Side-chain substitutions in a minibinder against FpuC

The target is the petrobactin import ATP-binding protein FpuC from Bacillus anthracis: MISVNKVFYAHSERFQMQNMNVHIKAGEVVSLIGPNGSGKSTLLRLMARLLKQSEGDIVLDGKSIHTMKSADVAKQLAMLPQMHDHQLDLTVKELIEFGRGPHKSWRGRLNKEDEEIVDWALSVTNLEGYEYRLLQSLSGGERQRAWIAMTLAQRTNVLLLDEPTTFLDIVHQLEVMELVKRLNEEFGMTIIMVLHDINQAAQYSDRLLVLKRGKLQYDGVPEEVLCHEMFQHIFGIEVDIFQGSEKPFFTPKRISKKGGAKCEQKNVLPLS

The starting design is a 65-residue minibinder: MSIDEENKALYKRIRRLASILTMKIWFYIRYHGDNNDPKQVKINEQLLEIIEILEEIIEALRKLQ

The two are predicted to dock like this:
Amino acid sequence: MISVNKVFYAHSERFQMQNMNVHIKAGEVVSLIGPNGSGKSTLLRLMARLLKQSEGDIVLDGKSIHTMKSADVAKQLAMLPQMHDHQLDLTVKELIEFGRGPHKSWRGRLNKEDEEIVDWALSVTNLEGYEYRLLQSLSGGERQRAWIAMTLAQRTNVLLLDEPTTFLDIVHQLEVMELVKRLNEEFGMTIIMVLHDINQAAQYSDRLLVLKRGKLQYDGVPEEVLCHEMFQHIFGIEVDIFQGSEKPFFTPKRISKKGGAKCEQKNVLPLS
Amino acid sequence: MSIDEENKALYKRIRRLASILTMKIWFYIRYHGDNNDPKQVKINEQLLEIIEILEEIIEALRKLQ
Repeated sequence: MISVNKVFYAHSERFQMQNMNVHIKAGEVVSLIGPNGSGKSTLLRLMARLLKQSEGDIVLDGKSIHTMKSADVAKQLAMLPQMHDHQLDLTVKELIEFGRGPHKSWRGRLNKEDEEIVDWALSVTNLEGYEYRLLQSLSGGERQRAWIAMTLAQRTNVLLLDEPTTFLDIVHQLEVMELVKRLNEEFGMTIIMVLHDINQAAQYSDRLLVLKRGKLQYDGVPEEVLCHEMFQHIFGIEVDIFQGSEKPFFTPKRISKKGGAKCEQKNVLPLS
Repeated sequence: MSIDEENKALYKRIRRLASILTMKIWFYIRYHGDNNDPKQVKINEQLLEIIEILEEIIEALRKLQ
């Protein structure tokens, strides 16, 4: 579905990405994790063609994204905007309708097909009955689902989510992550996320990509990536790692003193 | 409808029009602009400044409530 081939990127003295190689298959849920400044959002923006690599190529469904027009890229992938400080006076329905808007004139009217897609997006995101509510009246989780619904109204097979849960409380974070799971399982969407919470990433992803200093350090299933060596090498911490009902999770213990740690689970998740 | 109710309705309508315009500009920048074209990059920077002005207009009208 999407391939990042030998990609280099340098925009400032503070950040460089070197020889990035990633291949994401259709229908995968993939999370990018790593320390702040590791290149997670940069990689996501390169995939979305919001940044241009200095070397290498990024291929979307067999075509280099730089040989495609921006409108053609927008028909194949959609990116959730990272808009934290919205002062917009819009209803949920009005926001979602903007997902249809890229092909409309300045004051273009929605047709019946557009209305059906908007209704579908409302249904998928569990926002039926919220159509006429103002965005500012919504909970953080409901508002985030409304933004995802707008992105879904573009009708693409690839969804890019840049930190979709960062400013939400735990309940609202779960609501967003369960929606991501539904989009993948019910609609076969390919989903690529930047996540801050490693346990969320492990719980909700088929694959984890761990970045540090602009380099891909780990690429694999959560069970392989969540190991003591990874936490020590990437984050400089010692952890306890547990096998959950389906996916592993961790708890932090302390900042590392330097030394080898085994990639082995010693503690069992209580199943009460 | 009283004059006060008419004014509040007018302010709300202007805020909504400004919000709609903000979203249309944002969509142009995100999905219709060619980020590889230096001329388009400069246009998009100016459009972001227009969004900031629109957000200031929205905020100012809220204070009149």

The binder's first helix lies across a largely hydrophobic target surface that includes M83, L88, L95, F98, W147 and M150. At one end, the target's acidic D89 and E94 meet binder arginines. At the other, the loop between the binder's helices approaches the target's K52.

All structures and outcomes here are computed, so statements about binding describe predicted interface quality, untested by experiment. Each step makes a substitution in the template, meaning the best design so far, and is judged against it.

1. K24E reverses a charge in the first helix, where lysine rests against the target's W106 and hydrogen-bonds to its backbone. Predicted affinity increases, and the variant becomes the template. Glutamate lies against target F98, and contacts shift elsewhere: binder I20 and L21 leave target F98 and W106, while binder T22 and E55 settle against target M83 and H86. The benefit may come from this reseating as much as from the charge.

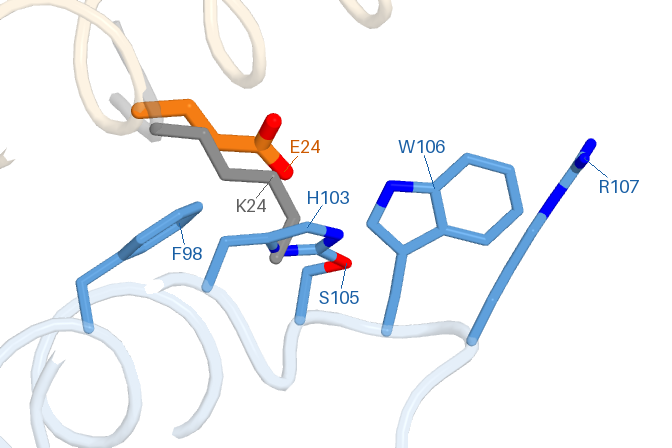
K24E near target F98 and W106, with the old side chain in gray, the new one in orange and target residues in blue. Only one of the repeated predictions is pictured each time, with dashes for its possible hydrogen bonds; the text counts only contacts that most of the models share.

2. R30K replaces a first-helix arginine that hydrogen-bonds to the backbone of target A48. The variant underperforms in silico, so arginine stays. Lysine bonds to target Q154 instead, and binder T22 loses touch with target M83. Positive charge alone seems insufficient, perhaps because arginine's longer, branched end is better at reaching backbone carbonyls.

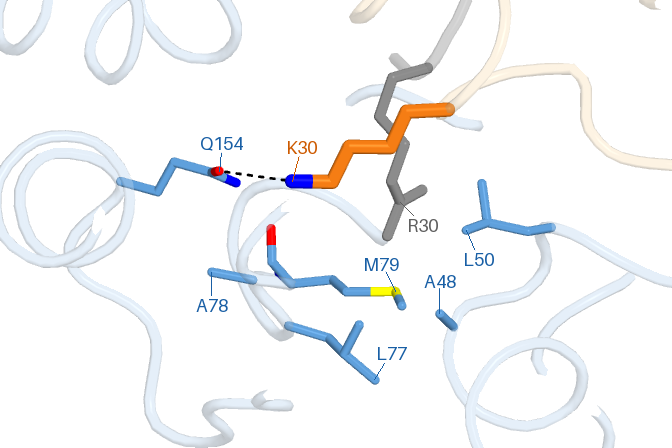
R30K with target A48, L77 and Q154.

3. E55L alters the second helix, where glutamate touches and hydrogen-bonds to target H86. The substitution is predicted to strengthen binding greatly and is carried forward. Leucine nestles against both M83 and H86 of the target, while the binder's loop adds contacts with target S70 and K52. A nonpolar side chain probably suits the neighboring methionine, covering it without the cost of stripping water from a carboxylate.

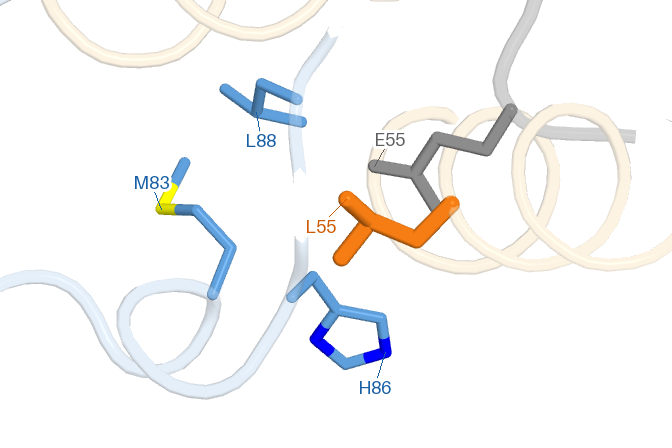
E55L with target M83, H86 and L88.

4. N35V changes a loop asparagine that touches and hydrogen-bonds to target R49 and K52. This design outperforms the template in silico and takes its place. Valine gives up the hydrogen bonds but sits against target R49, L50 and K52, and binder N36 gains a hydrogen bond to target H66. Arginine and lysine have long hydrocarbon stems, which together with the leucine may form a good seat for a small hydrophobic group.

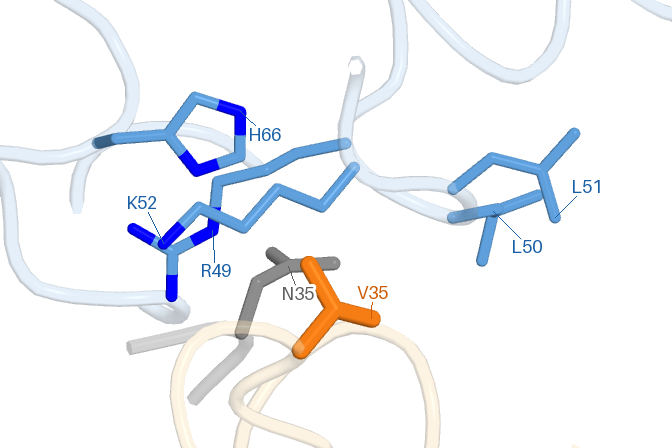
N35V with target R49, L50, K52 and H66.

5. M23K puts a charge in the first helix, where methionine fits among target L88, L95, F98, W147 and M150. Predicted affinity decreases sharply, and the template is kept. Lysine contacts target L88, L90, L95 and F98 but misses W147 and M150, and nearby binder residues also lose contacts. The likely cost is burying a charged amine in a greasy pocket with no acidic partner.

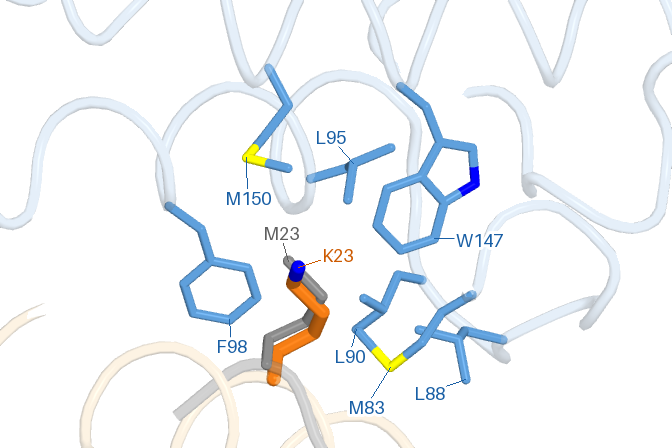
M23K with target L88, L95, F98, W147 and M150.

6. N36L exchanges a loop asparagine that hydrogen-bonds to target K52 and to both the side chain and backbone of target H66. The change is predicted to diminish binding and is set aside. Leucine touches the same residues, but its side chain cannot form hydrogen bonds. Nonpolar contact apparently does not make up for having no polar link here.

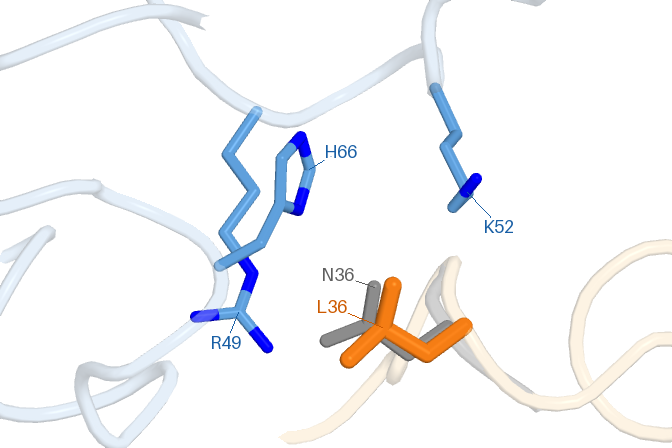
N36L with target R49, K52 and H66.

7. V35Q replaces the loop valine seated on target R49, L50 and K52. In silico, the variant underperforms, so valine remains. Glutamine hydrogen-bonds to target R49 and K52 and reaches H66, but leaves L50, while binder N36 loses its bond to the H66 side chain. Both amides tried here trail valine, suggesting that compact hydrophobic contact matters more at this position than hydrogen bonding.

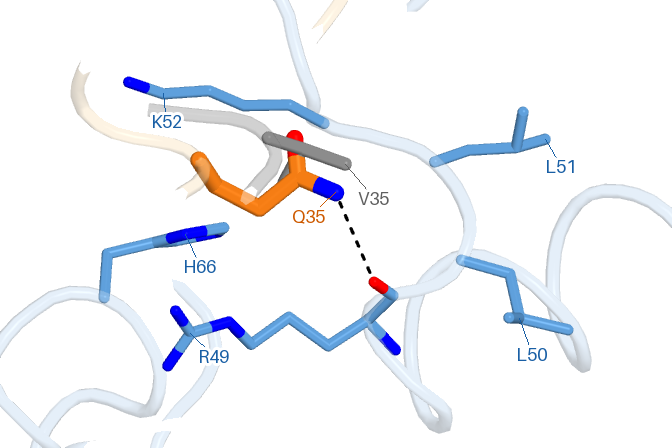
V35Q with target R49, L50, K52 and H66.

8. D34P removes a loop aspartate that forms a salt bridge with target R49. The substitution is predicted to weaken binding and is not retained. Proline leans on target R49 and K52, while binder V35 loses its own contact with K52. Proline has no polar group on its side chain and restricts the backbone, either of which could unsettle the loop.

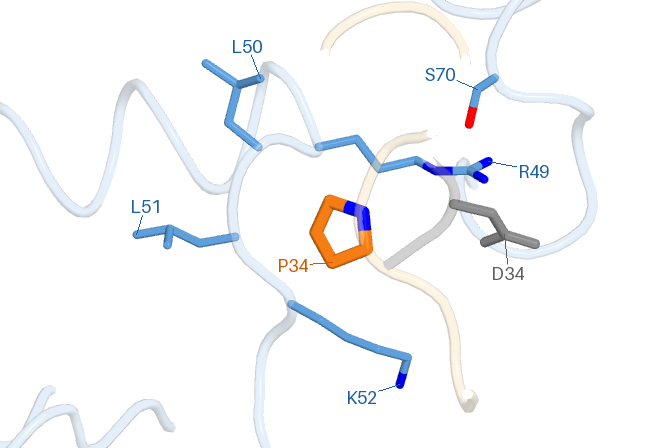
D34P with target R49, K52 and S70.

9. D34L puts leucine in place of the same aspartate, the salt-bridge partner of target R49. Predicted affinity decreases by a wide margin, leaving the template as it is. Leucine only grazes target R49 and S70, and binder Y31 and N36 lose hydrogen bonds to target A71 and H66, respectively. A bulky hydrophobic residue seems to find little to cover here while disturbing its neighbors.

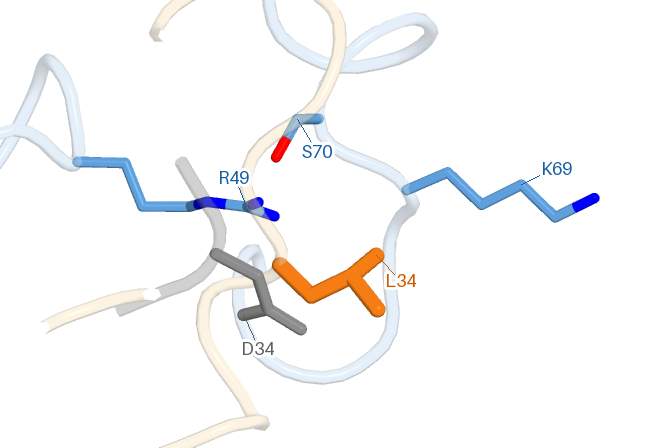
D34L with target R49, K69 and S70.

10. D34N swaps that aspartate, still paired with target R49, for its neutral amide counterpart. Predicted affinity is essentially unchanged, and the template keeps aspartate. Asparagine makes only glancing contact with target R49 and S70, yet the other contacts hold. The salt bridge therefore looks dispensable, and the results for proline and leucine more likely reflect a preference for a small polar residue in the loop.

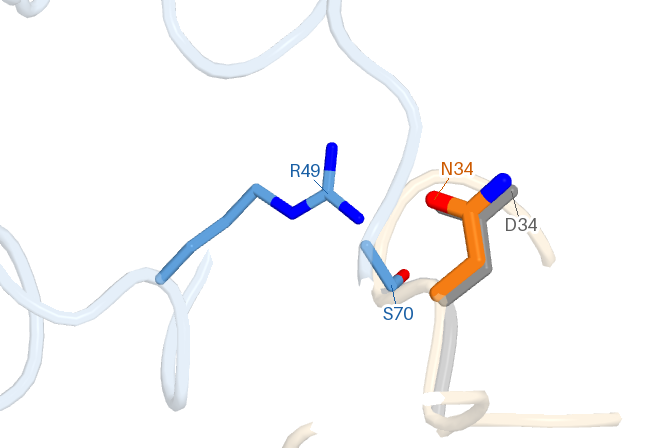
D34N with target R49 and S70.

11. Y11R changes a first-helix tyrosine that has no consistent contact with the target. The variant performs on a par with the template in silico and is not adopted. Arginine finds no lasting partner either, although binder E24 now touches target W106. This position probably lies too far from the interface to matter much.

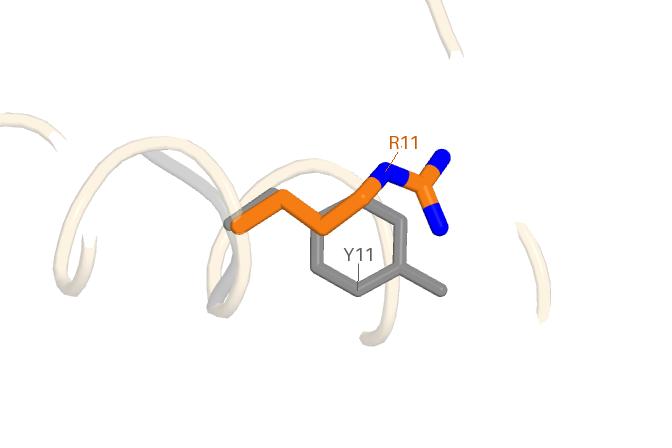
Y11R, with no target residue close enough to be drawn.

12. R16Y replaces a first-helix arginine that makes a salt bridge with target E94. Predicted binding holds about level, so the template stands. Tyrosine rests on target L90; meanwhile, binder T22 gains contact with target L88 and binder L55 leaves target M83. The gains may offset the losses, or the salt bridge may be worth little if water competes for it.

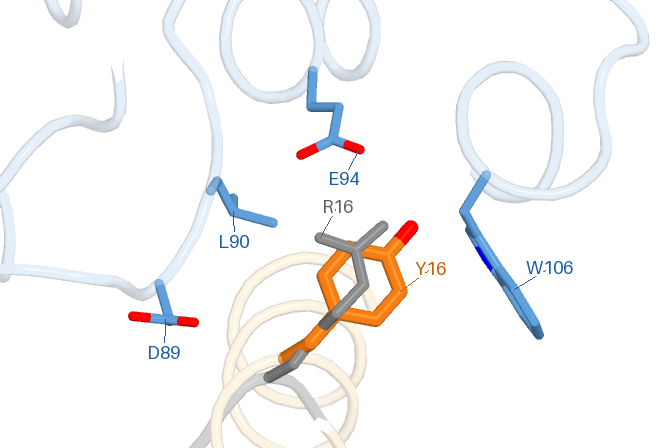
R16Y with target D89, L90 and E94.

13. R62K shortens a second-helix arginine that hydrogen-bonds to the backbone of target Q87. The two designs are comparable in silico, and arginine is retained. Lysine makes the same bond, which plausibly explains the tolerance. The identical exchange underperforms at binder position 30, so whether a substitution is conservative depends on its surroundings.

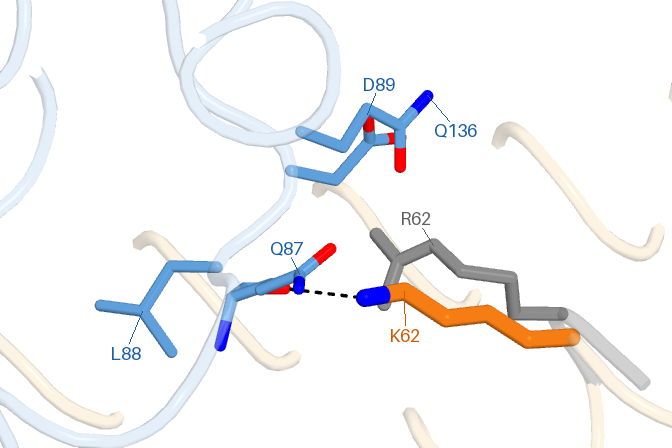
R62K with target Q87, D89 and Q136.

14. N36Q lengthens the loop asparagine hydrogen-bonded to target K52 and H66. There is little change in predicted affinity, and the template stays the same. Glutamine touches both residues and preserves the bond to the H66 backbone. Leucine makes similar contacts without that bond and underperforms, which points to the backbone bond as the useful feature.

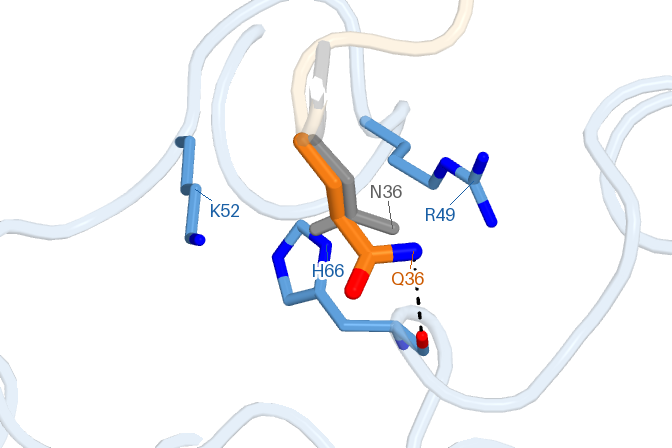
N36Q with target R49, K52 and H66.

15. R15N replaces a first-helix arginine that lies against target D89 and forms a salt bridge with it. The variant roughly matches the template in silico and is not carried forward. Asparagine scarcely reaches D89, but binder R16 picks up a hydrogen bond to that residue's backbone. This may compensate, or the original charge pair may contribute little.

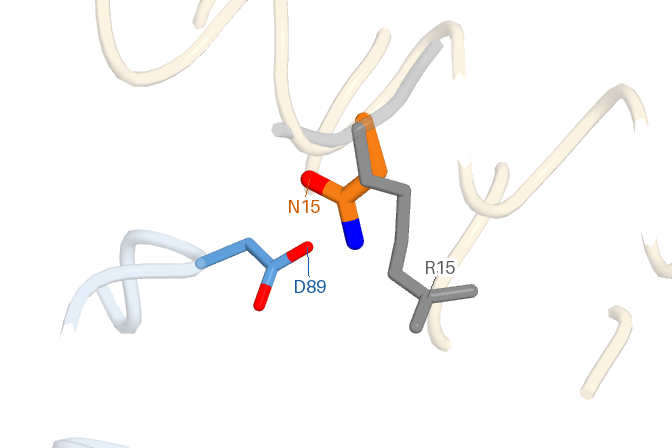
R15N with target D89.

16. R30F introduces an aromatic ring where arginine now hydrogen-bonds to the backbones of target A48 and L77 and touches A74. It is predicted to weaken binding, so arginine stays. Phenylalanine lies along target L77, A78 and M79 without those bonds. Since lysine also falls short, the position appears to favor arginine's particular reach and hydrogen-bonding geometry.

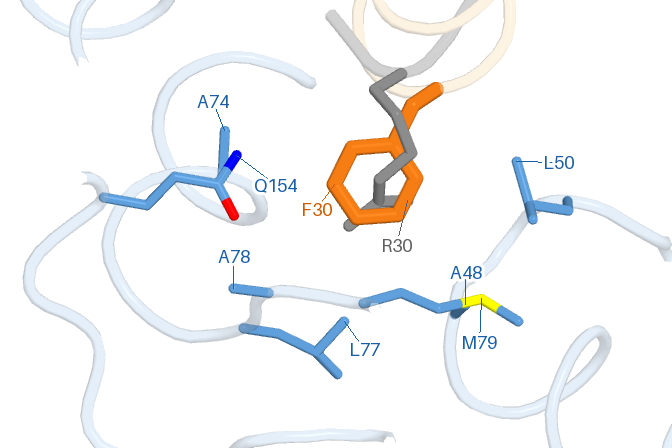
R30F with target A48, A74, L77, A78 and M79.

The best design overall is K24E+E55L+N35V, which far outperforms the starting design in silico and has a confidently predicted interface. Its sequence is: MSIDEENKALYKRIRRLASILTMEIWFYIRYHGDVNDPKQVKINEQLLEIIEILLEIIEALRKLQ

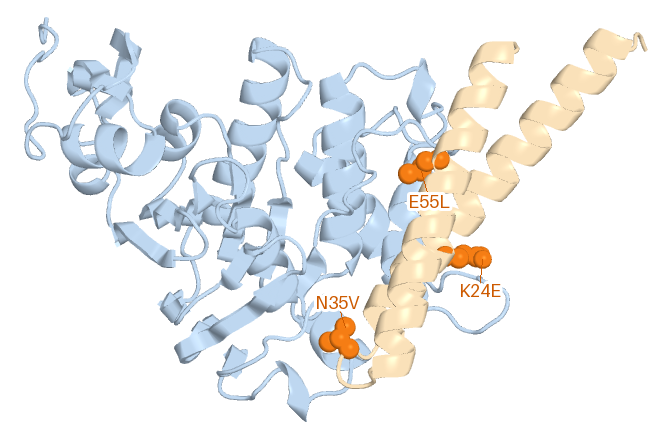
The whole final complex, with the target in pale blue, the binder in pale orange and the side chains changed by K24E+E55L+N35V as orange spheres.

Against FpuC, the predictions favor a hydrophobic center. Binder M23 fills the pocket around target L95, F98 and W147, and leucine at binder position 55 covers target M83 and H86. The binder's aromatic W26, F27 and Y31 extend this surface, though no step tests them. Glutamate is preferred to lysine at binder position 24, and arginine at position 30 links to the target's backbone.

In the binder's loop, the predictions favor a small polar residue at 34, a compact hydrophobic one at 35 and an amide at 36 that can reach the backbone of target H66. Binder positions 11, 15, 16 and 62 each tolerate the substitution tried, and no single salt bridge tested appears essential. The changes most disfavored are lysine in the pocket at 23 and leucine at 34, followed by proline at 34, an amide at 35, leucine at 36, and lysine or phenylalanine at 30.